The binder, an antibody Fv, covered a surface of the ribonuclease P protein component of Staphylococcus aureus formed by β-strands and their flanking helices and loops. Aliphatic and aromatic side chains lay there among lysines and arginines. None of the designs was made or assayed; every structure and binding effect is a prediction.

Target sequence: MLLEKAYRIKKNADFQRIYKKGHSVANRQFVVYTCNNKEIDHFRLGISVSKKLGNAVLRNKIKRAIRENFKVHKSHILAKDIIVIARQPAKDMTTLQIQNSLEHVLKIAKVFNKKIK

Starting design: VH: QVKLQQSGAEFVKAGASVKLSCKTSGYDIEYLEIHWVKQSPGQGLEWIGEIMMKYGMTNYNQKFKGKATLTVDKSSSTAYMHLNSLTSEDSAVYYCTSMLGEFDSWGQGTTVTVSS VL: DIELTQSPLSLPVSLGDQASISCTSSQSLENSDGGTYFHWYLQKPGQSPKLLIYTVSNRASGVPDRFSGSGSGTDFTLKISRVEAADLGIYFCSQSLNRIVTFGGGTKLEIK

Residues are numbered sequentially along each chain, not by an antibody scheme. At the start, heavy CDR-H2 lay against the target helix bearing Q16 and Y19, CDR-H1 and CDR-H3 reached across the strands, and the light chain met the target around H23 and K80.

## Variant 1: light 31 and 98

Light N31R + N98Y was predicted to bind far worse than the starting design. Light N31 in CDR-L1 had grazed target H23, while the backbone of light N98 in CDR-L3 had hydrogen-bonded to it. Larger side chains may have crowded the histidine, but no reliable pose emerged, and neither replacement could be blamed alone.

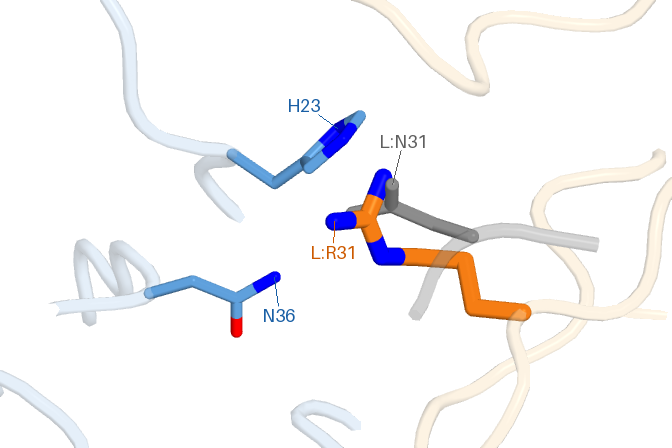
Light N31R near target H23 and N36, with the old side chain gray, the new one orange and target residues blue, as in all the close-ups. Throughout, dashed lines are the polar contacts of just the one model drawn; a bond that most other predictions lack is treated as absent in the text.

## Variant 2: heavy 103 and light 96

Heavy F103L + light S96I was strongly disfavored by the calculation. Heavy F103 in CDR-H3 had rested against target N27 and R28, and light S96 in CDR-L3 had lain at the fringe of target H23. The pair removed an aromatic ring and put a branched hydrocarbon in place of a small hydroxyl side chain. With the pose uncertain, the contacts offered no explanation, and the starting design was kept.

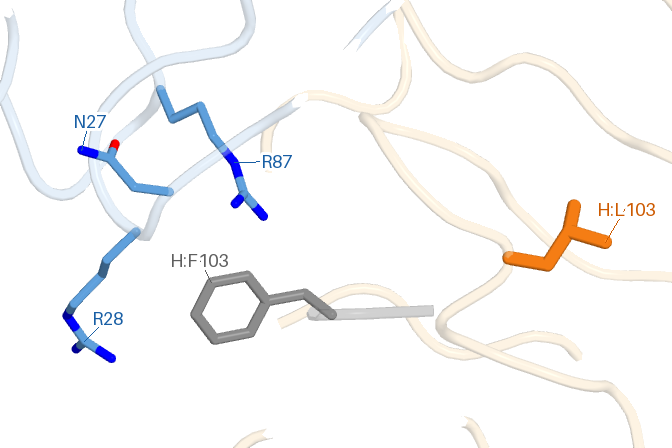
Heavy F103L with target N27, R28 and R87, overlaid on the earlier design's pose.

## Variant 3: heavy 27

Heavy Y27R came out ahead in the prediction and became the best design so far. In CDR-H1, the tyrosine had packed against target Q88; the long, flexible arginine reached both Q88 and P89. Elsewhere, hydrogen bonds were lost between heavy Y55 and target N12 and between the light D33 backbone and target K80. The extra packing may have helped in this setting, but the contacts only partly explained the gain.

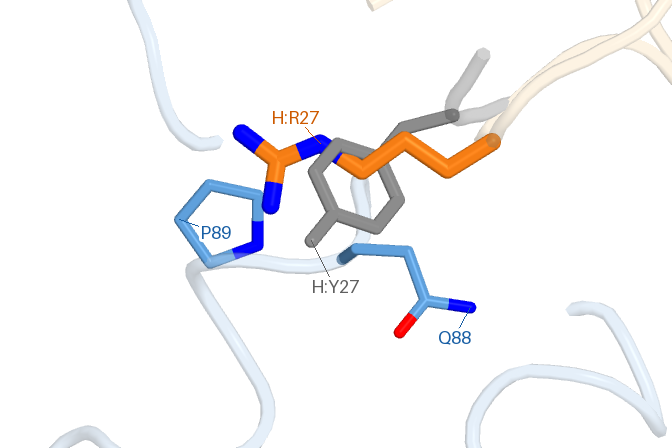
Heavy Y27R beside target Q88 and P89.

## Variant 4: heavy 57 and light 31

Heavy M57Q + light N31T underperformed badly in silico. Heavy M57 in CDR-H2 had lain against target Q16 and Y19, whereas light N31 had only brushed target H23. Methionine's pliable, nonpolar chain suits an aromatic neighbor, so introducing an amide was a plausible cost. No dependable pose was obtained, however, and the two effects could not be separated.

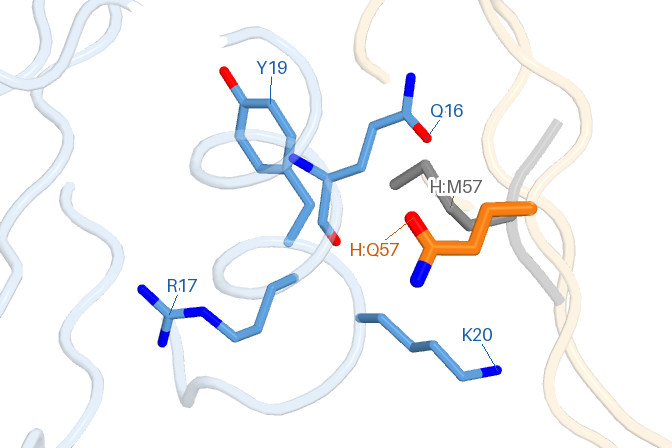
Heavy M57Q with target Q16, R17, Y19 and K20, overlaid on the earlier design's pose.

## Variant 5: heavy 103 and light 35

Heavy F103L + light G35P was computed to be favorable, and both replacements were carried forward. Heavy F103 had by now been packing on target R28 and R87; leucine kept only R87. In CDR-L1, light G35 had scarcely reached target K110, but proline packed against both A109 and K110, and may also have stiffened the loop.

The hydrogen bonds lost in variant 3 returned, and the light S96 backbone bonded to target H23, although light S32 lost its bond to target N36. Neither replacement was isolated. Still, leucine was tolerated here, which cast suspicion on light S96I in variant 2.

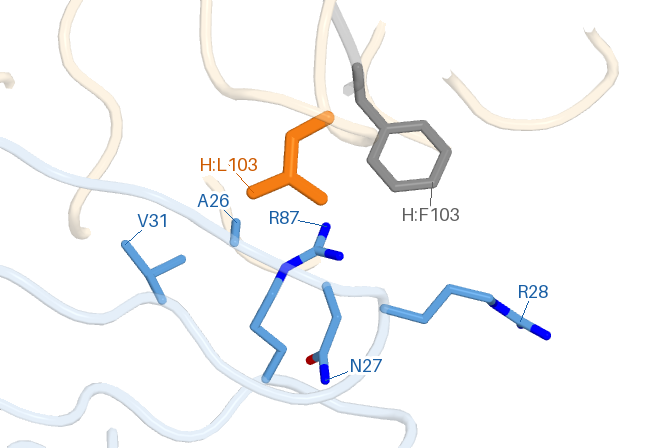
Heavy F103L among target A26, N27, R28, V31 and R87.

## Variant 6: heavy 57

Heavy M57Q, on its own, came out far behind the best design so far in the prediction. Glutamine still packed on target Q16 and added a hydrogen bond to its backbone, but gave up methionine's contact with target Y19. The new bond apparently could not repay the loss of nonpolar packing on the ring. This replacement might also have been enough to explain variant 4.

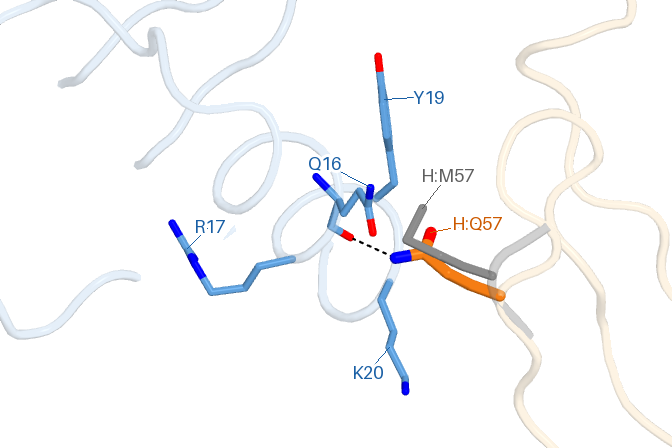
Heavy M57Q beside target Q16, R17, Y19 and K20.

## Variant 7: heavy 33

Heavy E33R left predicted binding about the same and was not kept. The CDR-H1 glutamate had packed against target Y33 and hydrogen-bonded to it, while arginine only skimmed target Y19, G22 and Y33.

Heavy Y31 gained hydrogen bonds to target Y33 and S48, and heavy L100 gained packing on target S24. Against that, heavy E30 lost its bond to target S50, and the heavy T58 backbone its bond to target K20. These exchanges may have balanced out, allowing even a charge reversal to be absorbed.

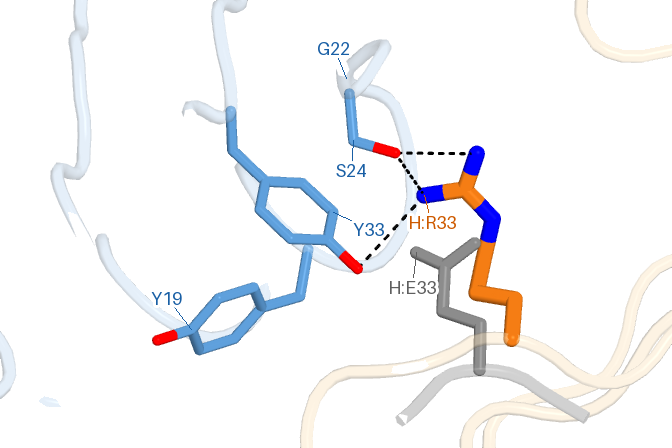
Heavy E33R with target Y19, G22, S24 and Y33.

## Variant 8: heavy 57 and light 37

For heavy M57Q + light Y37N, the computed effect was strongly unfavorable. Glutamine again bonded to the backbone of target Q16 and, though it packed on K20, again lacked the Y19 contact. In CDR-L1, light Y37 had packed against target H23; the shorter asparagine merely grazed H23 and V25. Both changes removed packing on a target ring, but heavy M57Q had been so costly alone that the share of light Y37N remained unknown.

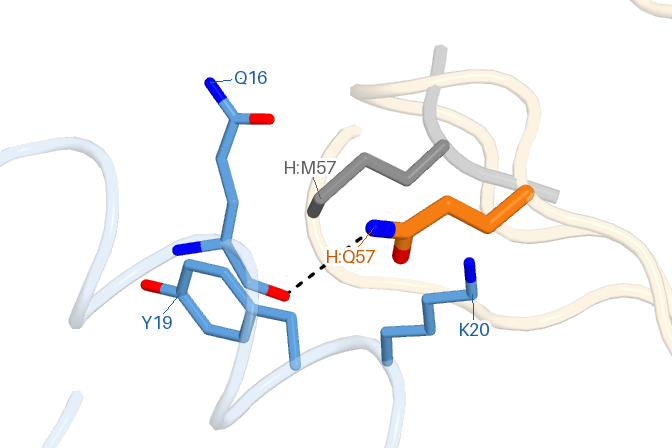
Heavy M57Q near target Q16, Y19 and K20.

## Variant 9: light 33

Light D33L was predicted to bind worse. The CDR-L1 aspartate had met target K80 through a salt bridge, packing and a backbone hydrogen bond. Leucine could not pair with the lysine's charge, and the binder adopted a different pose, in which the new side chain lay on target I85. The acid had probably helped hold the light chain in place.

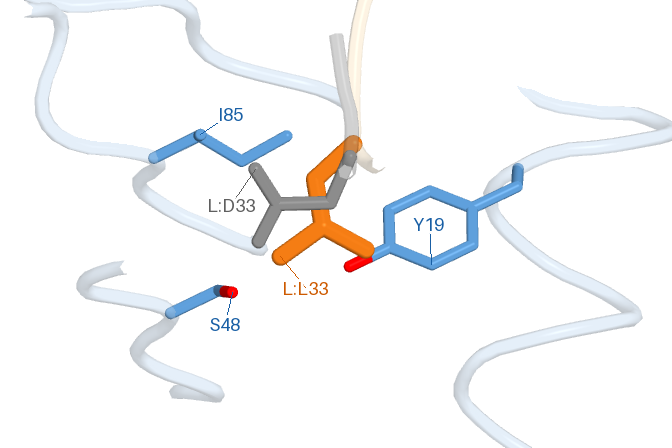
Light D33L with target Y19, S48 and I85, the old binder overlaid on the new pose.

## Variant 10: heavy 101, light 34 and 58

Heavy G101S + light G34E + light N58Y outperformed the best design so far in silico, and all three were retained. In CDR-H3, heavy G101 had made no lasting contact; serine packed on target A26 and hydrogen-bonded to its backbone. Light G34 in CDR-L1 had skirted target K80, A109 and K110; glutamate bonded to target N36 and, through its backbone, to K110. In CDR-L2, light N58 had hardly reached target I108, whereas tyrosine packed against it.

Heavy L100 also gained packing on target S24 and V25, while heavy Y31 and light R99 lost contacts with target Y19. Each replacement filled a little-used position with plausible chemistry, so the credit belonged to the set.

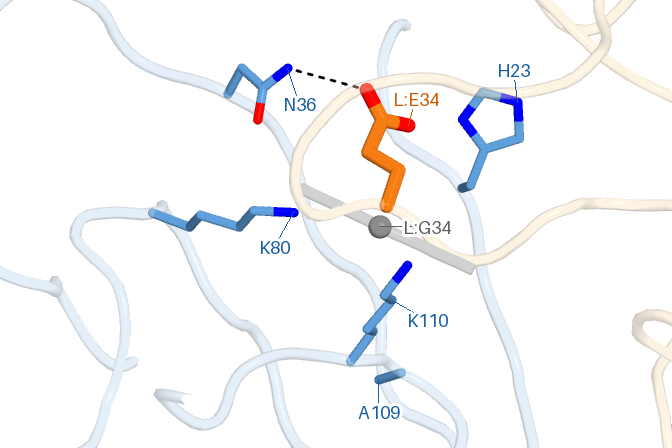
Light G34E among target H23, N36, K80, A109 and K110.

## Variant 11: heavy 30 and light 37

The calculation disfavored heavy E30H + light Y37I. Heavy E30 in CDR-H1 had hydrogen-bonded to target S50, but histidine found no stable partner. Isoleucine at light 37, like asparagine earlier, largely lost the tyrosine's packing on target H23. Heavy D28 took over the bond to S50 while losing target R87 and Q88, and light E34 engaged H23. The neighbors seemingly compensated only in part, and either replacement could have carried the cost.

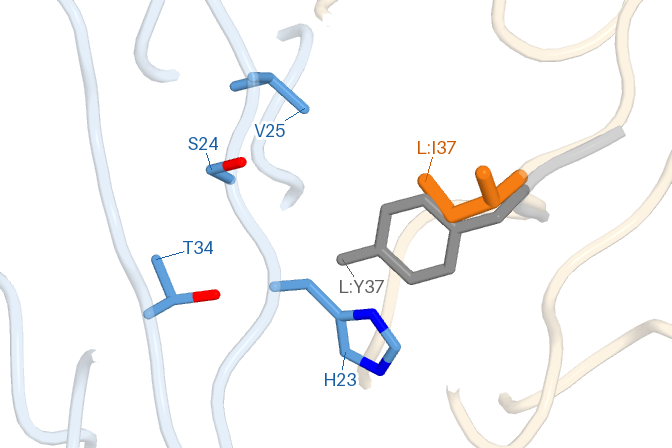
Light Y37I beside target H23, S24, V25 and T34.

## Variant 12: heavy 27

Heavy R27Y, a return to the starting residue, was favored by the calculation and carried forward. Arginine had packed on target Q88, yet the restored tyrosine made no persistent contact. The heavy G26 backbone gained a hydrogen bond to target R87 and heavy E30 one to target S48, while heavy D28 let go of target R87 and Q88.

Since the opposite replacement had been favored in variant 3, the preference appeared to depend on the rest of the binder, perhaps through the seating of CDR-H1. Direct contacts did not explain it.

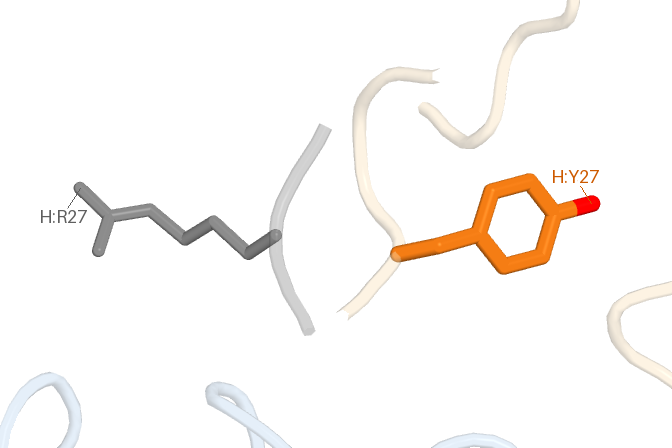
Heavy R27Y, with the old binder overlaid on the new pose and no target residue close enough to be drawn.

## Variant 13: light 32 and 58

With light S32N + Y58K, the design fell behind in the prediction. Light 32 in CDR-L1 had no regular target contact before or after. Lysine at light 58 still packed on target I108, but a thin, charged chain probably suited that hydrophobic side chain less than a ring did, especially near target K107. CDR-H1 also lost the hydrogen bonds gained in variant 12 and regained contacts with target Q88, so the cause was uncertain.

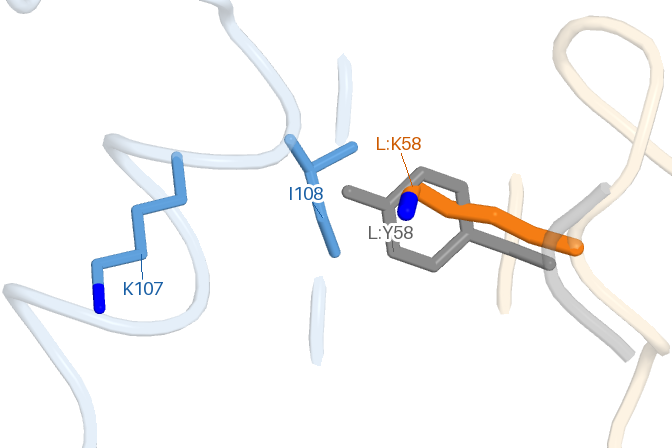
Light Y58K near target K107 and I108.

## Variant 14: heavy 26, light 33 and 61

Heavy G26R + light D33E + light S61G was computed to be roughly neutral and was not adopted. Arginine at heavy 26 exchanged glycine's backbone bond to target R87 for packing on target K52. Glutamate at light 33 lost packing on target L78 but preserved the negative charge and the backbone bond to target K80, consistent with a preference for an acid there. Light 61 in CDR-L2 held no steady contact in either form. Opposing effects could have canceled.

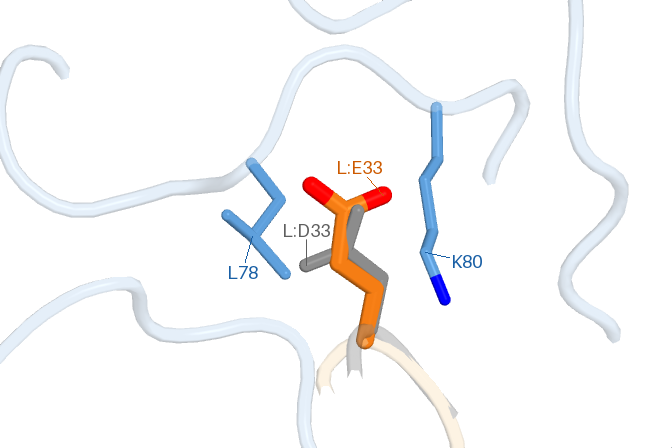
Light D33E beside target L78 and K80.

## What the predictions favored

The best design overall was variant 12, predicted to bind far better than the start, with a confidently modelled interface. It carried heavy G101S + F103L and light G34E + G35P + N58Y.

Final design: VH: QVKLQQSGAEFVKAGASVKLSCKTSGYDIEYLEIHWVKQSPGQGLEWIGEIMMKYGMTNYNQKFKGKATLTVDKSSSTAYMHLNSLTSEDSAVYYCTSMLSELDSWGQGTTVTVSS VL: DIELTQSPLSLPVSLGDQASISCTSSQSLENSDEPTYFHWYLQKPGQSPKLLIYTVSYRASGVPDRFSGSGSGTDFTLKISRVEAADLGIYFCSQSLNRIVTFGGGTKLEIK

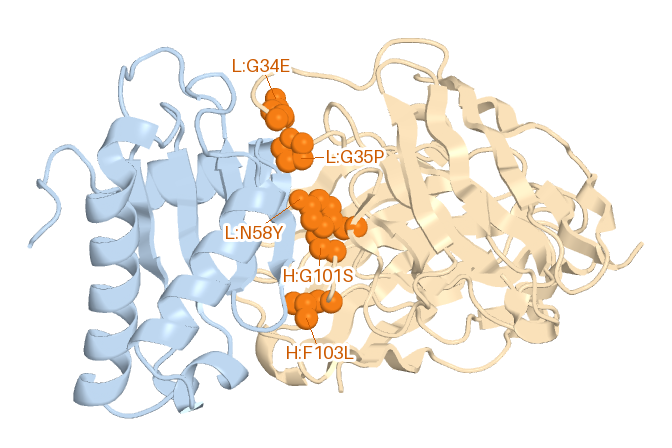
The whole final complex, with the target pale blue, the binder pale orange and side chains that differ from the start shown as orange spheres.

The predictions favored nonpolar cover for target Y19, supplied by heavy M52, Y55 and M57, with methionine at heavy 57 the best-supported preference. They also favored an acid at light 33, beside target K80. On the strands, heavy Y31 and L100 packed around target V31, though neither was varied, and light R99, also untested, held the backbone of target K20 and G22.

Other preferences rested on combined replacements. These included a small hydrogen-bond donor at heavy 101 for the backbone of target A26, leucine at heavy 103 by target R87, and glutamate at heavy 30 near target S48 and S50. In the light chain, they included glutamate at 34 for target N36, proline at 35 against target A109 and K110, and aromatic rings at 37 and 58 for target H23 and I108. Heavy 33 tolerated a charge reversal, and the choice at heavy 27 depended on context.

The replacements to avoid, by these predictions, were glutamine at heavy 57 and leucine at light 33. Less certainly, the calculations argued against lysine facing target I108, and against bulkier side chains at light 31, 96 and 98, around target H23.